Designing a nanobody against a Streptomyces DUF6086 protein

The target was a DUF6086 family protein from Streptomyces: MSYTFEIDDEIVWGPANQVGNLYVGMINAVASTLKLPTGLEPNGDDLYSVDPVVFGTLVKQMLAMYTSSSHPYMHMLLDGVLPISLAMLERCGGKITIETAEQAEYFSRYREMDLPMTGKRPQ

The starting design was a nanobody: QVQLQESGGGLVQAGDSLRLSCAASGRGFSAYSMGWFRQAPGKEREFVAGIYSLTDETHYADFVKGRFTISRDNVKNTVYLQMNSLKPEDTAVYYCAATQRPVRLDREENYDYWGQGTQVTVSS

None of these binders was made or assayed, so all structures and outcomes are predictions. Residues are numbered sequentially along each chain, not by an antibody scheme.

The starting nanobody leaned mostly on two loops. In CDR2, Leu54 and Thr55 covered a hydrophobic patch formed by target Leu89, Ile96, Ile98 and Phe107, while Tyr52 lay against target Arg111. In CDR3, Arg101 and Arg104 formed salt bridges with target Asp114 and Glu112. CDR1 added another, from Arg27 to target Glu10. Each design below was compared with the parent sequence, meaning the best one found up to that point.

1. A31P+S33D ranked about level with the starting design, which remained the parent sequence. Binder position 31 shifted its contact from target Arg91 to Gly93. Asp33 gained a salt bridge with target Arg111 but sat near the like charge of target Glu90, which also lost its hydrogen bond to binder Ser53. These effects may have cancelled.

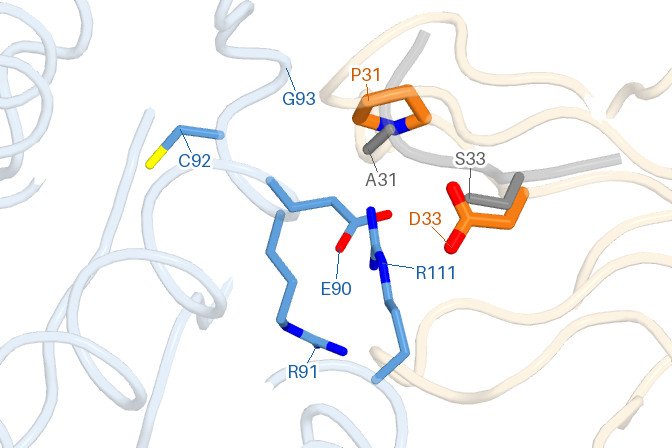
A31P+S33D near target Glu90, Arg91, Gly93 and Arg111, with old side chains in gray, new ones in orange and target residues in blue. Here and below, any dashes link polar atoms that lie close in one sampled model; the text goes by what most predictions agree on, which may be fewer bonds.

2. S30I+S53Q was predicted to be helpful and became the parent sequence. Binder Ser53 had hydrogen-bonded to target Glu90, whereas the longer Gln53 bonded to that residue's backbone and also rested on target Gly93. Binder Ile30, like the serine it replaced, only grazed the target. The contacts point toward position 53, but neither swap was tried alone.

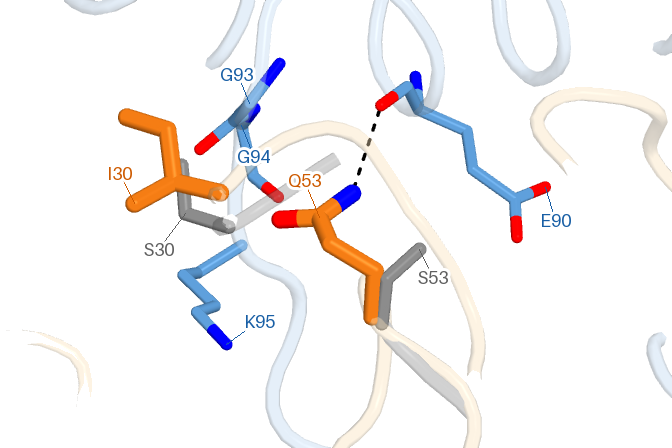
S30I+S53Q beside target Glu90, Gly93, Gly94 and Lys95.

3. Q100W ranked higher and was kept. In CDR3, Gln100 had leaned only on target Arg91. Tryptophan held that contact, added hydrogen bonds to Arg91, and spread across target Val12, Lys120, Arg121 and Pro122. A broad ring probably suited this site because proline and the long stems of lysine and arginine offer nonpolar surface.

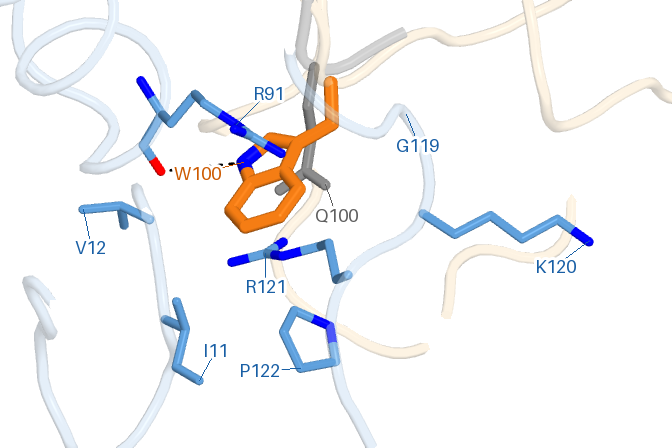
Q100W among target Val12, Arg91, Lys120, Arg121 and Pro122.

4. Y52K+Q53T+D56W+R101T was predicted to be very harmful and was dropped. In the parent sequence, Tyr52 had touched target Arg111, Gln53 had bonded to the target backbone, Asp56 had paired with target Lys95, and Arg101 had lain along target Met117 to Gly119. The variant could not be placed reliably, so no single swap can be blamed.

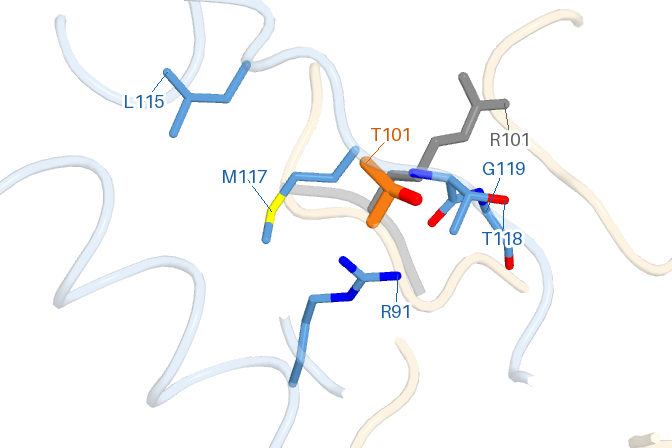
R101T laid onto the parent's pose, near target Arg91, Met117, Thr118 and Gly119.

5. Q53S+R101S+R104H+D112A was predicted to stabilize the complex, and all four swaps were carried forward. His104 traded arginine's salt bridge with target Glu112 for hydrogen bonds to the backbone of target Arg111, Glu112 and Met113. Ser101 gave up most of its predecessor's packing, while binder Ala112 stayed against target Lys120. With serine back at 53, binder Leu54 and Thr55 gained hydrogen bonds to target Glu90 and Arg111, respectively. The new bonds may have outweighed the losses, though the credit belongs to the group.

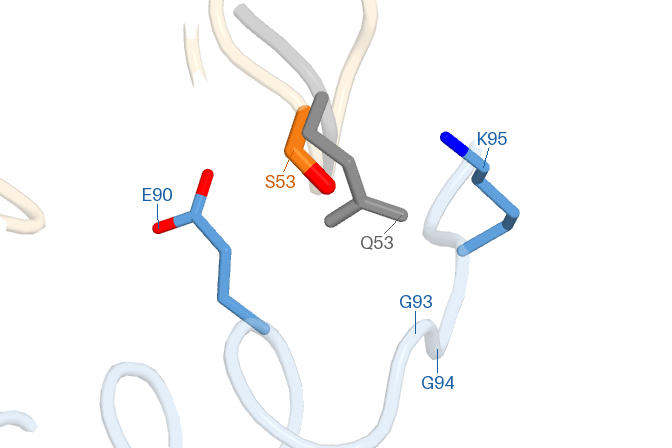
Q53S next to target Glu90, Gly93, Gly94 and Lys95.

6. H104V+Y113K ranked far lower and was discarded. Valine has no polar side chain, and the bonds from His104 to the target backbone disappeared. Binder Tyr113 had rested on target Lys120 and bonded to the backbone of Arg121, but lysine only brushed target Gln123. Loosening two parts of CDR3 at once probably explained the drop.

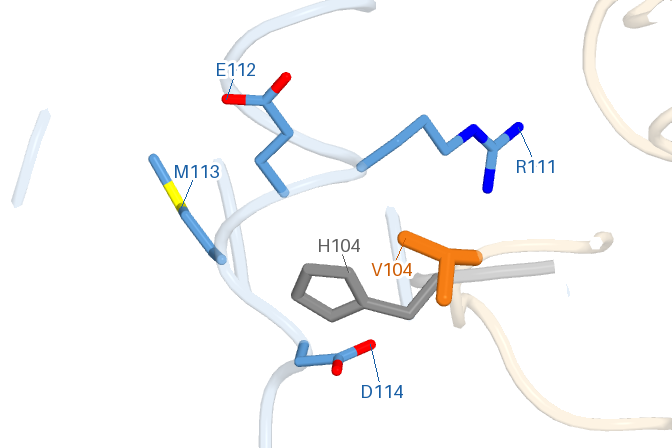
H104V facing target Arg111, Glu112, Met113 and Asp114.

7. H104K was predicted to be harmless but no improvement, so histidine stayed. Lysine exchanged histidine's bonds to the target backbone for a salt bridge with target Glu112. This acidic spot apparently accepted either kind of polar partner.

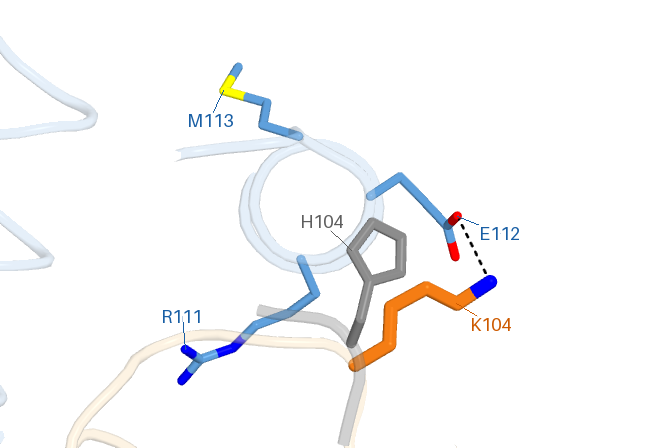
H104K alongside target Arg111, Glu112 and Met113.

8. A112W ranked lower and was not kept. The new tryptophan retained alanine's contact with target Lys120 and reached target Gln123, but binder Trp100 lost its hold on target Gly119 and Lys120. The extra bulk seems to have competed with a more valuable contact.

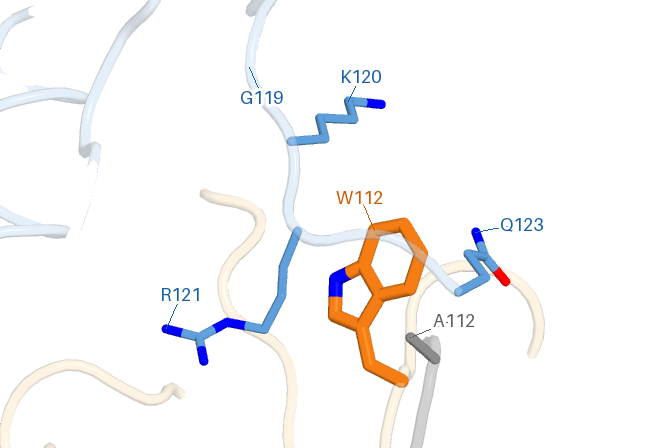
A112W near target Gly119, Lys120, Arg121 and Gln123.

9. S53N was predicted to destabilize the complex, and serine remained. Asparagine preserved the backbone hydrogen bonds to target Glu90 and Lys95 and added contact with Glu90. Elsewhere, binder Ala31 left target Arg91 and binder Tyr32 gained a bond to target Arg121. These contacts do not readily explain the result.

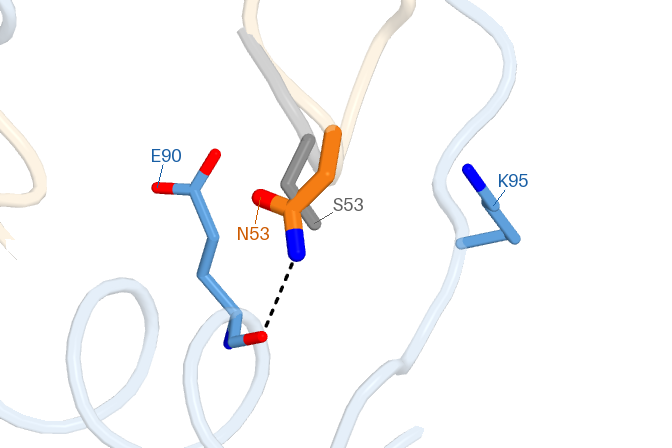
S53N with target Glu90 and Lys95.

10. S53P+N110D ranked far below the parent sequence and was set aside. Pro53 lost serine's backbone bonds to target Glu90 and Lys95, despite gaining one to target Arg111, and binder Leu54 lost its bond to Glu90 too. Proline is rigid and lacks a backbone NH, so it may have distorted CDR2. Binder position 110 had little target contact before or after, but its swap could also have contributed.

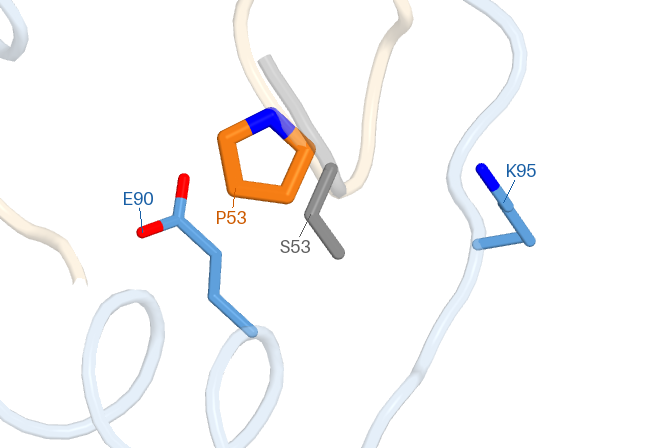
S53P beside target Glu90 and Lys95.

11. W100Q+S101G was predicted to be very harmful, leaving the parent sequence unchanged. Gln100 held on to target Arg91 but gave up tryptophan's contacts with target Val12 and Gly119 to Pro122. Binder position 101 made only glancing contact either way. Given the earlier gain from Q100W alone, losing the ring was the likely cause, although glycine may also have loosened the loop.

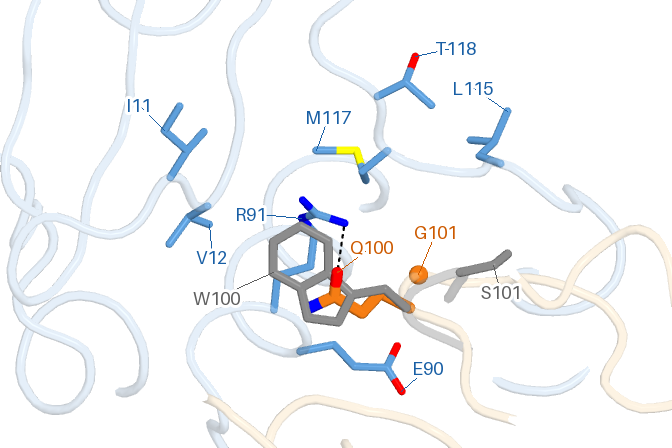
W100Q+S101G among target Val12, Glu90, Arg91, Leu115 and Met117.

12. Y52E ranked far lower, so tyrosine was retained. Its ring had lain against target Arg111, and the glutamate variant had no dependable modelled position. An acid might seem a natural partner for arginine, but this swap removed the aromatic surface and may have brought negative charge too near target Glu90.

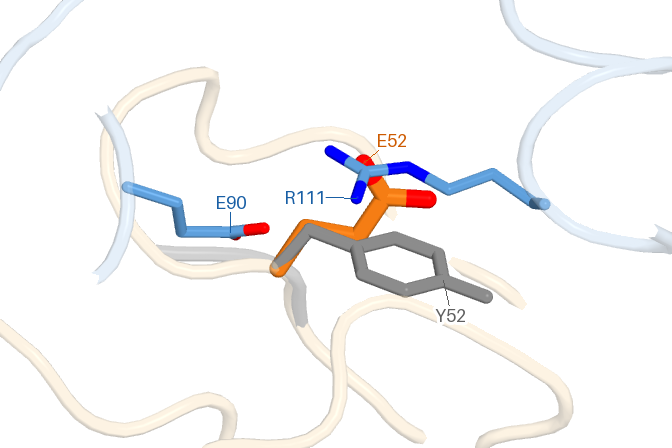
Y52E laid onto the parent's pose, with target Glu90 and Arg111.

13. L54W+D56Q+H104Q+A112W was predicted to destabilize the complex severely and was dropped. No trustworthy arrangement emerged from which to read new contacts. Binder Leu54 had been nestled among target Leu86, Leu89, Ile96 and Phe107, where tryptophan may not fit. However, A112W had already ranked lower alone, and the other swaps may have mattered too.

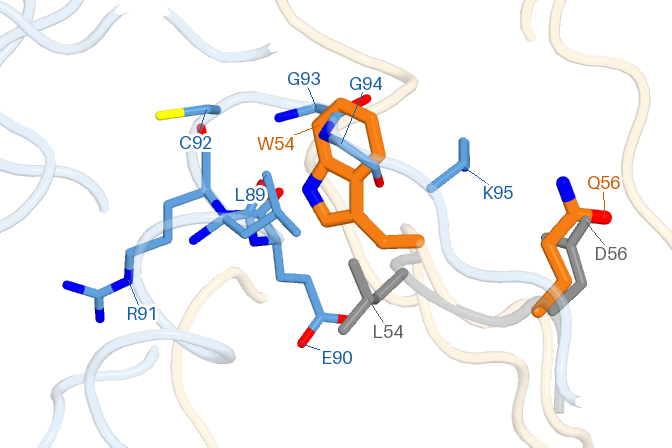
L54W+D56Q laid onto the parent's pose, along target Leu89 to Lys95.

14. R27N+W100F ranked higher and became the parent sequence. Asn27 gave up arginine's salt bridge with target Glu10. Phe100 no longer reached target Val12, but kept the packing and backbone bonds at target Arg91 and in the Gly119 to Pro122 stretch. The smaller ring was apparently sufficient, though the contacts reveal neither why the pair helped nor which swap was responsible.

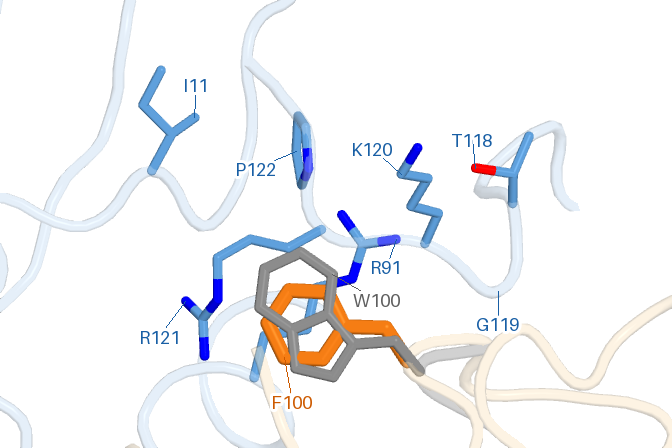
W100F among target Arg91, Gly119, Lys120, Arg121 and Pro122.

15. N27T+T99S left the ranking essentially unchanged and was not adopted. Binder position 27 lost a faint contact with target Glu10, and Ser99 skimmed target Gly119 just as threonine had. Neither residue seemed to be contributing much to the interface.

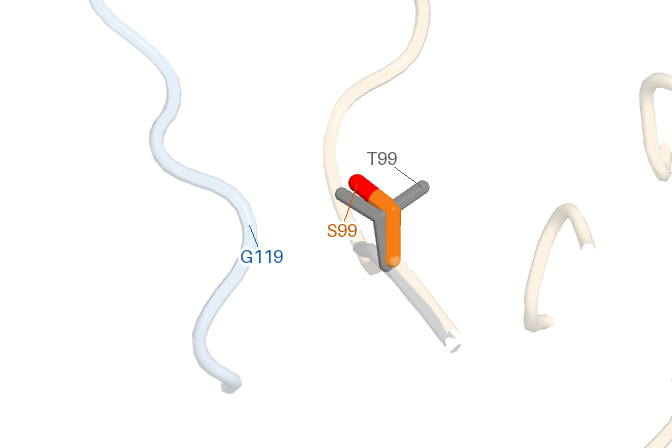
T99S near target Gly119.

16. T55H+S101A ranked much lower and was discarded. Binder Thr55 had fitted against target Ile98 and Phe107 while hydrogen-bonding to target Arg111, whereas Ser101 had hardly engaged the target. Crowding by the larger histidine is plausible, but the variant's placement was too uncertain to confirm it and the swaps were not separated.

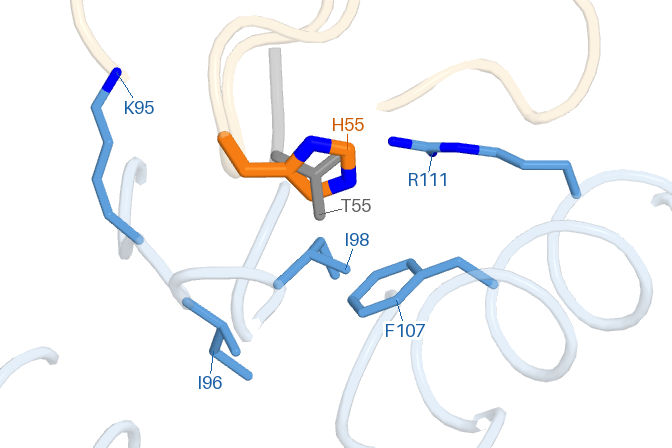
T55H with target Lys95, Ile96, Ile98, Phe107 and Arg111.

17. Y113R was predicted to be harmful, and tyrosine stayed. In this parent sequence, binder Tyr113 made only light contact with target Gly119, Lys120 and Arg121, and arginine made no lasting contact at all. Positive charge may be unwelcome beside that basic stretch, which would also fit the earlier design containing Y113K.

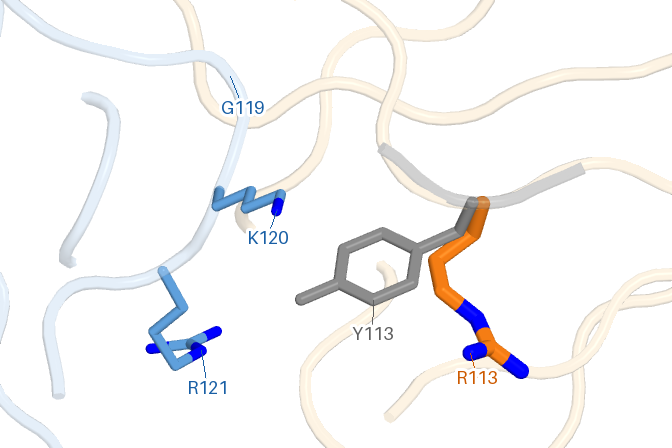
Y113R near target Gly119, Lys120 and Arg121.

18. I30N was predicted to be harmless, with no gain to carry forward. Binder Ile30 had rested on target Lys95, while asparagine merely brushed that residue and target Gly93. The hydrophobic contact here appeared to count for little.

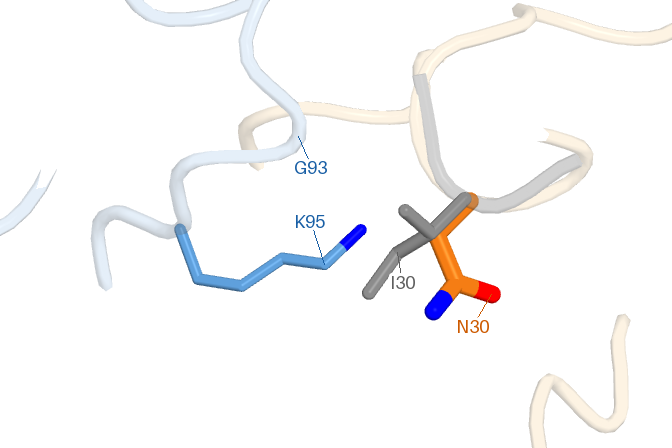
I30N beside target Gly93 and Lys95.

The best overall was design 14, which ranked far higher than the start and had a confidently predicted interface. Its net swaps were R27N+S30I+Q100F+R101S+R104H+D112A.

Final sequence: QVQLQESGGGLVQAGDSLRLSCAASGNGFIAYSMGWFRQAPGKEREFVAGIYSLTDETHYADFVKGRFTISRDNVKNTVYLQMNSLKPEDTAVYYCAATFSPVHLDREENYAYWGQGTQVTVSS

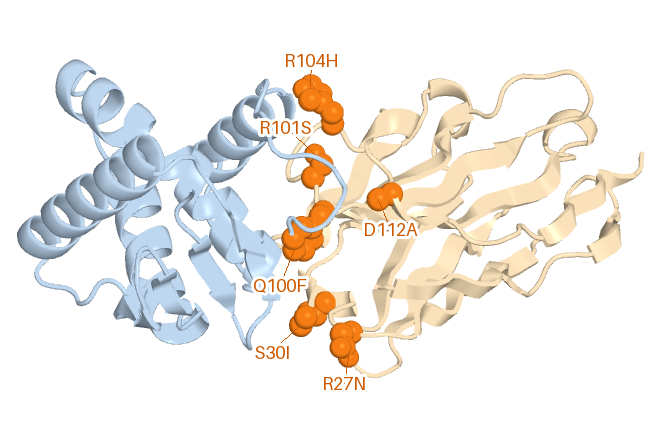
The whole final complex, with the target in pale blue, the binder in pale orange and side chains that differ from the start as orange spheres.

For this target, the predictions favor a CDR2 close to the original: aromatic Tyr52 against target Arg111, with Leu54 and Thr55 on the hydrophobic patch around target Ile96 and Phe107. Of these three, only Tyr52 was probed alone. Serine suits binder position 53, where backbone bonds reach target Glu90 and Lys95, and glutamine was also accommodated.

In CDR3, they favor an aromatic ring at position 100, spanning target Arg91 and the Gly119 to Pro122 stretch. Binder position 104 suits a hydrogen-bonding or positive side chain, such as histidine or lysine, facing target Glu112. A small residue at binder position 112 and tyrosine at 113 complete the loop's contacts, while CDR1 positions 27 and 30 appear permissive.

The predictions argue against glutamate at binder position 52, asparagine at 53, tryptophan at 112 and positive charge at 113. With less certainty, because these swaps came in groups, they also discourage proline at 53, bulky rings at 54 or 55, and valine at 104.